The binder covers a surface of the bacterial isomerase YddE that is built mostly from loops, where hydrophobic side chains lie among polar groups and accessible backbone. The target sequence, which may be a single domain of the protein, is: MKICLELPVEIIDAGLHTLIVPLNSIQKLLSVYPNESGLKDFCLENTIDIILIFSMNAVDKNNIAHTRVFAPKYGYLEDPATGSGDSAFGYYMLKHGLWDGSLCSIEQGGDNRVFNIIKLQFQDNVLLFGGKATIRIDGVYYY

The binder is a nanobody of 113 residues, which starts as: QVQLQESGGGLVQAGGSLRLSCAASGNSYDINYMGWYRQAPGKEREFVAAITNHGIARYADSVKGRFTISRDNAKNTVYLQMNSLKPEDTAVYYCASGLGEYWGQGTQVTVSS

Predicted complex (target, then binder):
Amino acid sequence: MKICLELPVEIIDAGLHTLIVPLNSIQKLLSVYPNESGLKDFCLENTIDIILIFSMNAVDKNNIAHTRVFAPKYGYLEDPATGSGDSAFGYYMLKHGLWDGSLCSIEQGGDNRVFNIIKLQFQDNVLLFGGKATIRIDGVYYY
Amino acid sequence: QVQLQESGGGLVQAGGSLRLSCAASGNSYDINYMGWYRQAPGKEREFVAAITNHGIARYADSVKGRFTISRDNAKNTVYLQMNSLKPEDTAVYYCASGLGEYWGQGTQVTVSS
Repeated sequence: MKICLELPVEIIDAGLHTLIVPLNSIQKLLSVYPNESGLKDFCLENTIDIILIFSMNAVDKNNIAHTRVFAPKYGYLEDPATGSGDSAFGYYMLKHGLWDGSLCSIEQGGDNRVFNIIKLQFQDNVLLFGGKATIRIDGVYYY
Repeated sequence: QVQLQESGGGLVQAGGSLRLSCAASGNSYDINYMGWYRQAPGKEREFVAAITNHGIARYADSVKGRFTISRDNAKNTVYLQMNSLKPEDTAVYYCASGLGEYWGQGTQVTVSS
């Protein structure tokens, strides 16, 4: 599967080592079915805690991106919502000029038509995240 | 499923300006993130600019300050305003959706010295 030419695959540490992988198609992103043991071995060999794949297209036009998060090291293949992954993605977007830090919404998950909505905001050098109306993190992560 | 049609290319003198347009059709979520790429003869296709559905723009270093990407969501159209053009900007300019999933056929921009 072809990775985006203008955005890098990279690791960002916002609490956990998160490998962030851009995909050029939301349809391809929604259809990814990784081999769990293979993905776990890859994460262990490369000191990666979670893998976040994303598309800058989203099913709902009001959302800035669509993500999926995989954490095979922790006994589950896919996490429908995670604070560390979402925080790392927020910093990735800031670093690469994909987001200005204003309040935004991300779709997360691989379930057809029922996605979790994650809110992000970068305010006063602090990345805030939460569900629809809740912001729970008070901290700053640098990469 | 998504169709992209570029227009506005042409021949222009160095220092001049052009405005490219890309009309998108298909009414698909695949048009939330739109961008411009270019390919000069004998070179690989390179990123020029992109814009999110919320209006956040990114630019390649070689065009920052000279090019402006914008969009009109009511018309499903993305624009590239190219100012202070240089001969090095000569290329076929492609509109793309997503991070390069769908491509237009391209429009030629030629900058003469």

All structures and outcomes here are computed, so each verdict reflects a predicted interface and not a measured affinity.

The nanobody initially engages the target with all three complementarity-determining regions (CDRs) and with its framework residues Y37 and F47. Each round makes one or two substitutions in the parent sequence, meaning the best nanobody so far, and is judged against that parent.

## Round 1: Y33I

Binder Y33, in CDR1, hydrogen-bonds to target E6, rests against target M56 and L98, and bonds through its backbone to target N57. Isoleucine here is predicted to be severely damaging. The model cannot place the variant reliably, perhaps because a short, branched side chain supplies neither the ring nor its hydroxyl.

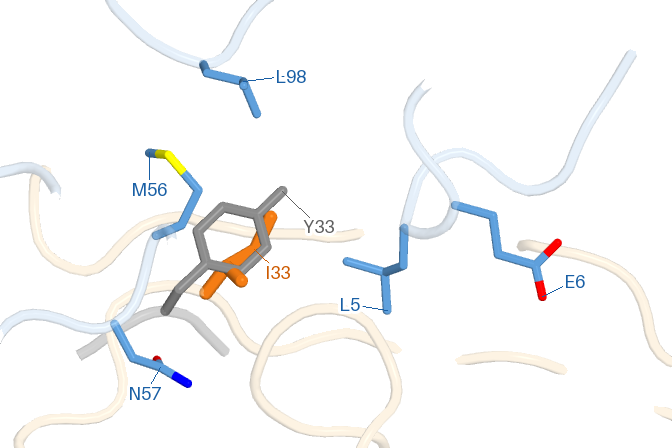
Y33I is shown near target E6, M56, N57 and L98, with the old side chain gray, the new one orange and target residues blue. Each close-up shows one of several predicted models, with close polar atoms joined by dashes; only those that persist from model to model count as bonds in the text.

## Round 2: L99Y

In CDR3, binder L99 nestles against target C4, L7, N24 and M56. Tyrosine is expected to reduce affinity sharply. No dependable binding mode emerges, and one possibility is that this largely hydrophobic patch accommodates a bulky, polar-tipped ring poorly.

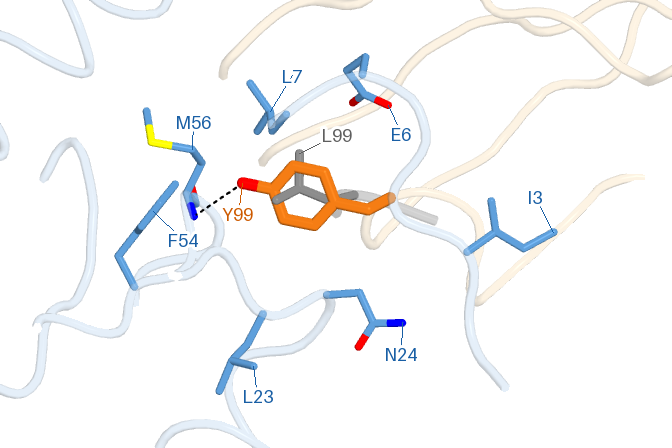
L99Y is shown with target L7, L23, N24, F54 and M56.

## Round 3: H54R

Binder H54, in CDR2, only grazes the target loop from K61 to I64. Arginine is predicted to be advantageous, and H54R enters the parent sequence. The new side chain lies against target I64 and C104 and hydrogen-bonds to target S102 and the L103 backbone, while binder N53 gains a bond to the backbone of target N63. Greater reach probably lets arginine use a surface that histidine leaves unoccupied.

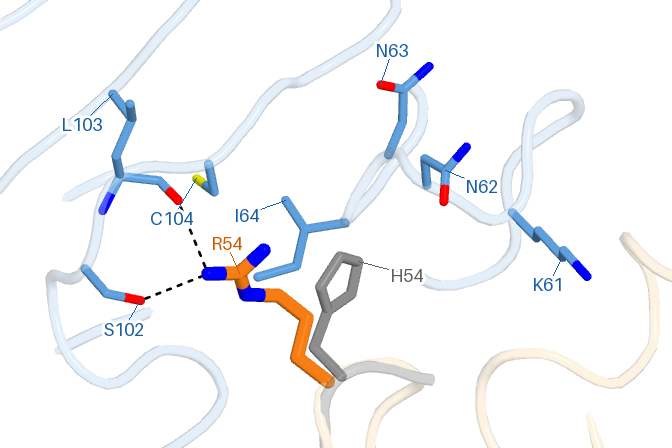
H54R is shown beside target K61 to I64 and S102 to C104.

## Round 4: D30M/T52N

Binder D30, in CDR1, bonds through its backbone to target N57, and binder T52, in CDR2, scarcely reaches target M56 and L98. The double variant is more likely to bind, by the model, and both substitutions are carried forward. N52 now hydrogen-bonds to the backbone of target L98, whereas M30 only brushes target N57. Binder E101 also gains a bond to the backbone of target I26. The added bonds may explain the gain, but neither substitution is tested alone.

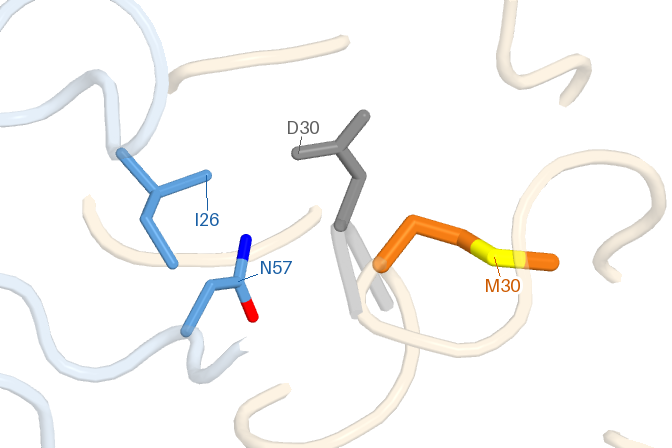
D30M is shown with target I26 and N57.

## Round 5: E101H

Binder E101, in CDR3, hydrogen-bonds to target S25 and N57 and to the backbone at target N24 and I26. Histidine makes binding far less likely, by the model. It still touches target N24 and S25 but forms none of these bonds. A carboxylate can accept several hydrogen bonds at once, an arrangement that an imidazole apparently cannot reproduce.

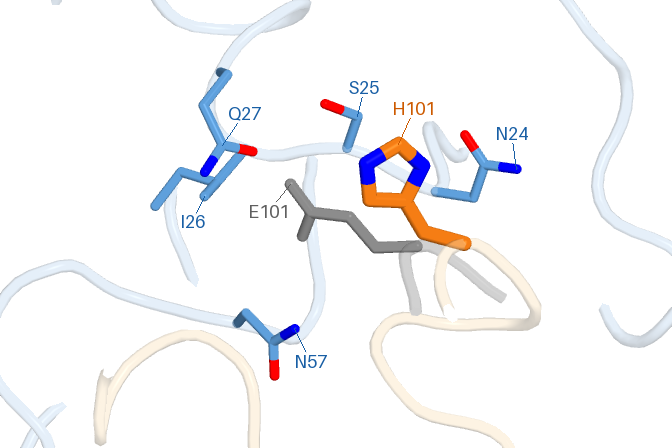
E101H is shown near target N24, S25, I26 and N57.

## Round 6: N52T/R58N

Binder N52 bonds to the backbone of target L98. Binder R58, also in CDR2, forms a salt bridge with target E6, lies along target G97 and L98, and bonds to the backbone of target H96. Restoring threonine at 52 while placing asparagine at 58 is predicted to be highly damaging. No reliable complex results. Loss of the arginine's charge and reach is a plausible cause, although the two effects cannot be separated here.

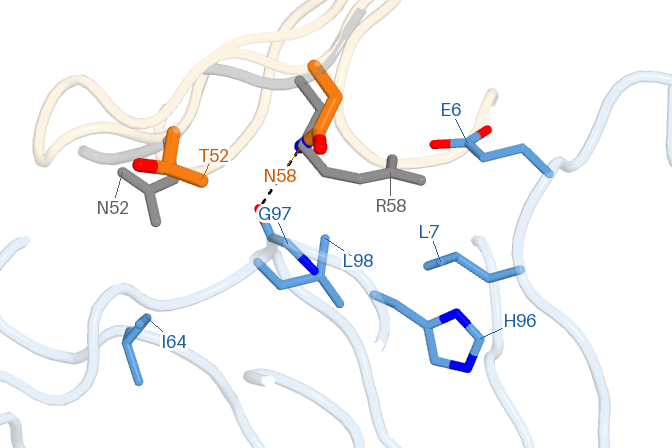
N52T/R58N is shown with target E6, H96, G97 and L98.

## Round 7: R58L

This substitution changes only binder R58, which spans target E6 and the target segment from H96 to L98. Leucine is expected to reduce affinity greatly. The model finds no convincing placement, suggesting that hydrophobic contact alone cannot replace the salt bridge and hydrogen bond.

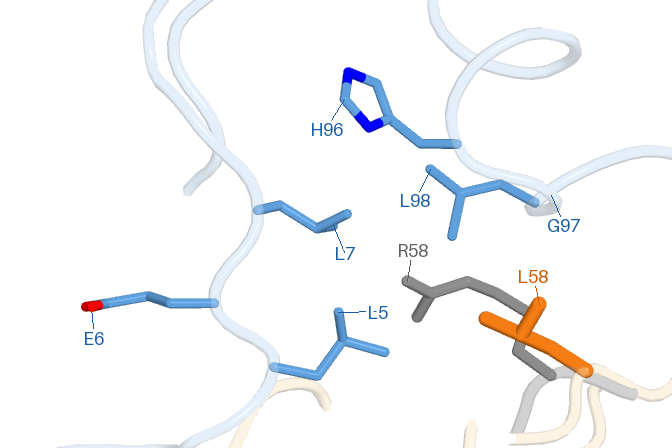
R58L is shown beside target E6 and H96 to L98.

## Round 8: N32Y/N53Q

Two binder asparagines hold the backbone of one target loop: N32, in CDR1, bonds to target D60 and N63, and N53, in CDR2, to target K61 and N63. Enlarging both is predicted to be strongly damaging. Y32 touches target K61 and bonds through its own backbone to target N57, while Q53 hardly meets target K61. The original bonds disappear, probably because they depend on short amides, though each substitution's share is unknown.

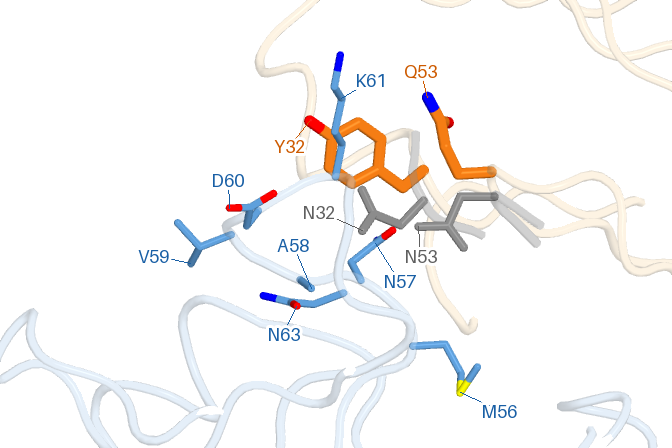
N32Y/N53Q is shown with target N57, D60, K61 and N63.

## Round 9: Y33F

Binder Y33 hydrogen-bonds to target E6 and packs against target E6, M56 and L98; phenylalanine removes only its hydroxyl. The variant is much less likely to bind, by the model. The ring still meets target M56 and L98, but target E6 loses its bond to this position, its bond to binder Y37 and its salt bridge with binder R58. The hydroxyl therefore seems to organize a larger polar network.

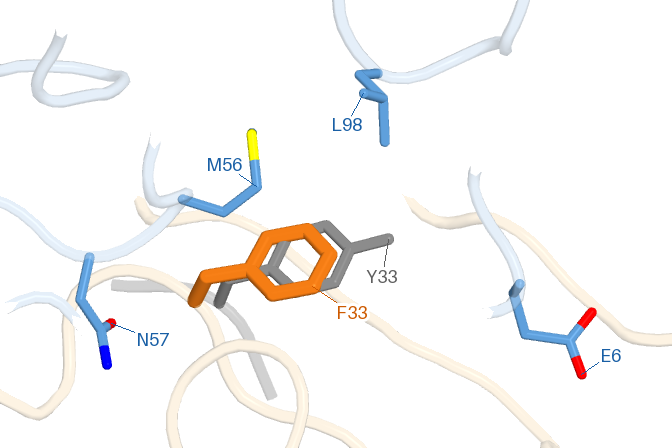
Y33F is shown near target E6, M56, N57 and L98.

## Round 10: N32S

Serine shortens binder N32, which leans on target K61 and bonds to the backbone of target D60 and N63. The substitution is expected to reduce affinity. S32 is left with a bond from its backbone to target N57, and is probably too short to bridge the loop as the amide does.

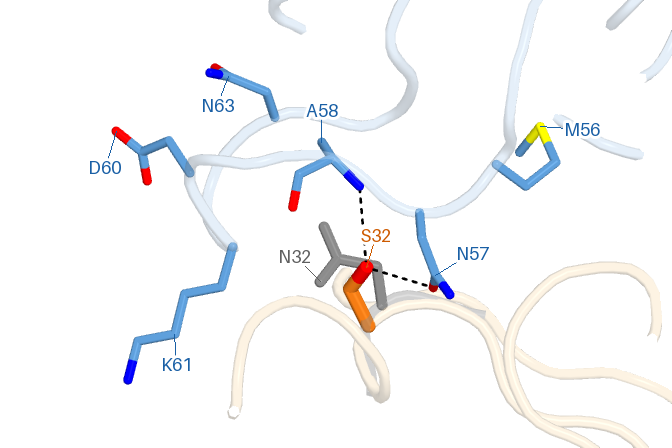
N32S is shown with target N57, D60, K61 and N63.

## Round 11: R58F

An aromatic ring replaces binder R58, the partner of target E6 and H96 to L98. This is predicted to be severely damaging. The variant has no trustworthy modelled pose, consistent with a site that needs positive charge and hydrogen-bond donors more than a large, flat side chain.

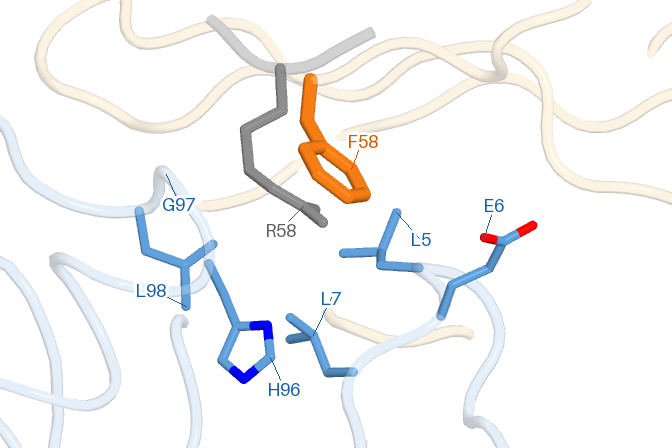
R58F is shown beside target E6, H96, G97 and L98.

## Round 12: S97R

Binder S97, in CDR3, hydrogen-bonds to target N57. Arginine is expected to reduce affinity steeply. It makes only glancing contact with target N57, and binder E101 loses its bond to the backbone of target I26. A long side chain may disturb the polar contacts that serine fits among.

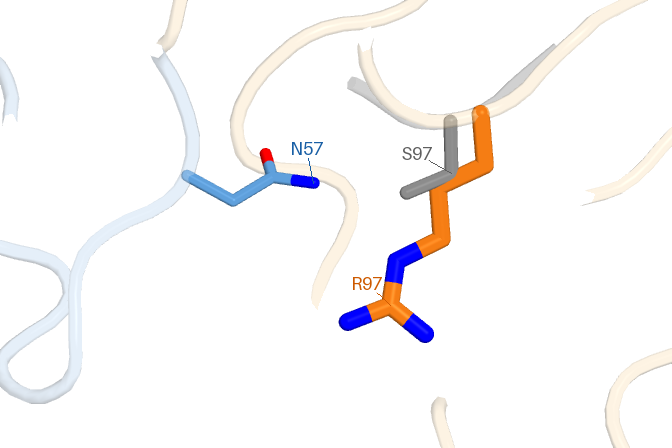
S97R is shown with target N57.

## Round 13: L99Y

Tyrosine is tried again at binder L99, now in the parent carrying D30M/T52N/H54R, where the leucine contacts target C4, L7, N24 and M56. Binding is again far less likely, by the model. This time a pose is available: Y99 touches target E6, L7, L23, N24 and M56 and bonds to the backbone of the last. Elsewhere, binder Y29 loses a bond to target Q27, and binder Y33 its packing against target E6. These contacts do not clearly explain so large a penalty.

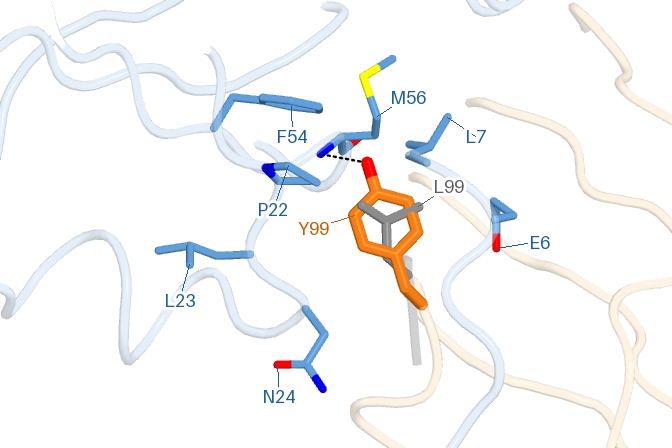
L99Y is shown among target E6, L7, L23, N24 and M56.

## Round 14: Y33E

Glutamate replaces binder Y33, which lies against target E6, M56 and L98. The change is predicted to be highly damaging. No credible complex is obtained, presumably because the ring is lost and a negative charge would sit beside target E6.

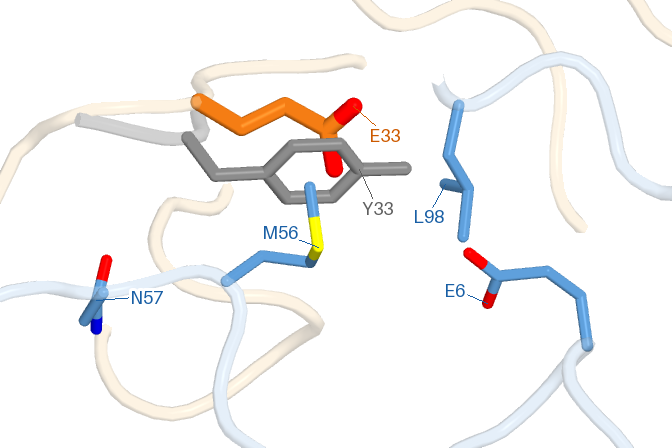
Y33E is shown with target E6, M56, N57 and L98.

## Round 15: Y33G/L99I

Binder Y33 and L99 both touch target M56, the former also reaching target E6 and L98, and the latter target C4, L7 and N24. The paired substitution is expected to reduce affinity drastically. The model cannot position the variant with confidence. Removing the tyrosine side chain could be sufficient, given the earlier rounds, so the effect of isoleucine remains unresolved.

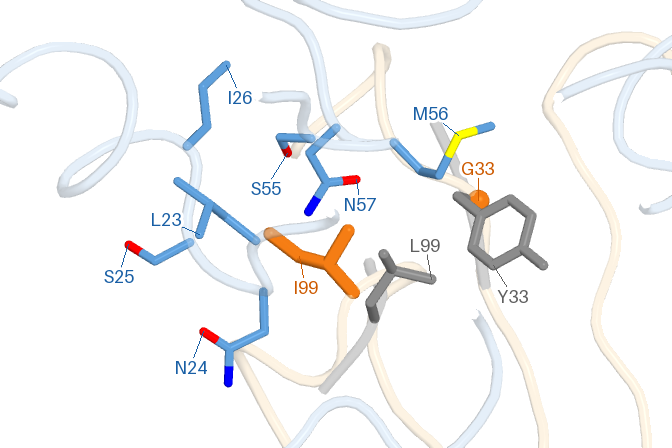
Y33G/L99I is laid onto the earlier design's pose, near target L23, N24, M56 and N57.

## Round 16: R54Y

Binder R54 rests on target I64 and C104 and bonds to target S102 and the L103 backbone. Tyrosine is expected to enhance affinity, and R54Y joins the parent sequence. Y54 keeps the same packing partners but hydrogen-bonds to the backbone of target N62 and S105. Positive charge thus appears unnecessary here, and a rigid ring with a polar tip may link the two target segments at a lower cost in flexibility.

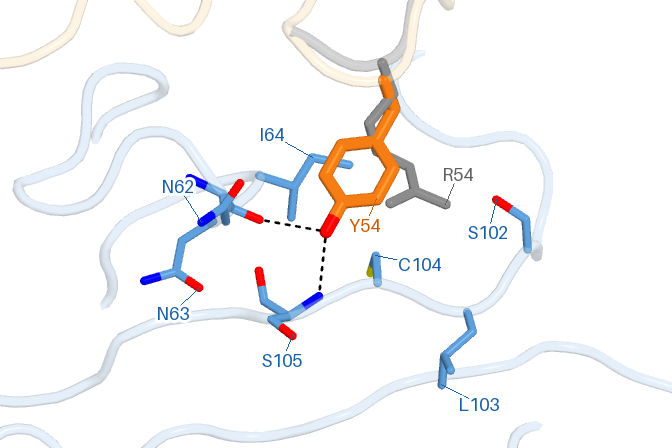
R54Y is shown with target N62, I64, C104 and S105.

## Round 17: Y54Q/R58L

Binder Y54 connects target N62 and I64 with target C104 and S105, while binder R58 engages target E6 and H96 to L98. Replacing both is predicted to be strongly damaging. Q54 merely skims target W99 and S102 to C104, L58 touches target L5, and binder Y33 and Y37 both lose their bonds to target E6. Since R58L alone carries a heavy predicted penalty, the glutamine's contribution is uncertain.

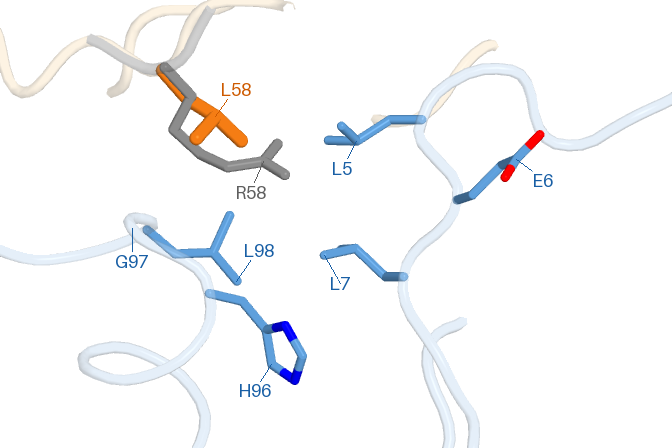
R58L is shown near target L5, E6 and H96 to L98.

## Round 18: I31Y/N53Y

Binder I31, in CDR1, has only marginal contact with target N57, whereas binder N53 bonds to the backbone of target K61 and N63. With two tyrosines, binding is much less likely, by the model. Y31 stays peripheral, and Y53 leans on target K61 without either bond. Binder N32 also loses its bonds to target D60 and N63, and binder N52 its bond to target L98. Bulk at position 53 may disturb this network, but neither substitution is isolated.

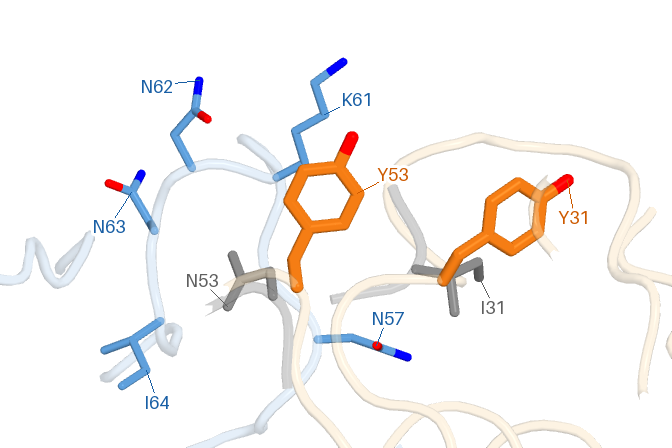
I31Y/N53Y is shown with target N57 and K61 to I64.

## The resulting design

The best design is that of round 16, which carries D30M/T52N/H54Y relative to the start: QVQLQESGGGLVQAGGSLRLSCAASGNSYMINYMGWYRQAPGKEREFVAAINNYGIARYADSVKGRFTISRDNAKNTVYLQMNSLKPEDTAVYYCASGLGEYWGQGTQVTVSS

Its interface is predicted with confidence, and by the model it is far more likely to bind than the starting nanobody.

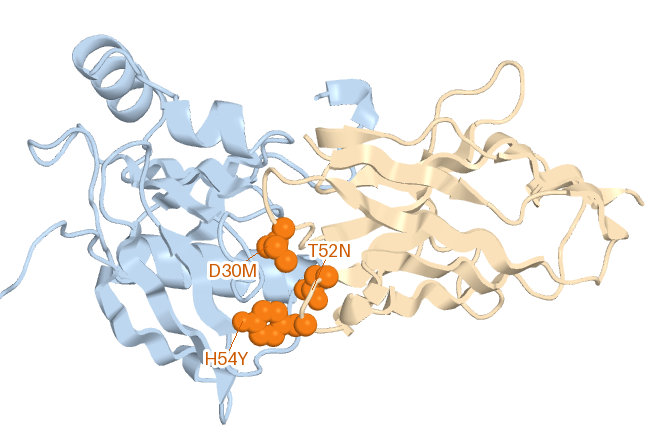
The whole final complex is shown with the target pale blue, the binder pale orange and the side chains changed by D30M/T52N/H54Y as orange spheres.

The predictions favor a binder that surrounds target E6 with a salt bridge from R58, hydrogen bonds from Y33 and Y37, and packing from F47. Binder position 33 appears to need both its hydroxyl and its ring, which covers target M56 and L98. In CDR3, they favor leucine at 99 against target L7 and M56, a small polar residue at 97, and glutamate at 101 to bond with target N24 to I26.

They also favor side chains that pair with exposed target backbone, as the binder asparagines at 32, 52 and 53 do. Binder position 54 offers the clearest gain, preferring a large residue that both packs against target I64 and C104 and forms hydrogen bonds, with tyrosine ahead of arginine and arginine ahead of histidine. Binder M30 is retained without evidence of a benefit of its own.

The changes to avoid, according to the predictions, are those that strip target E6 of its polar partners, shorten binder N32, replace the carboxylate at binder 101, or add bulk at binder 97, 99 or the 32/53 pair.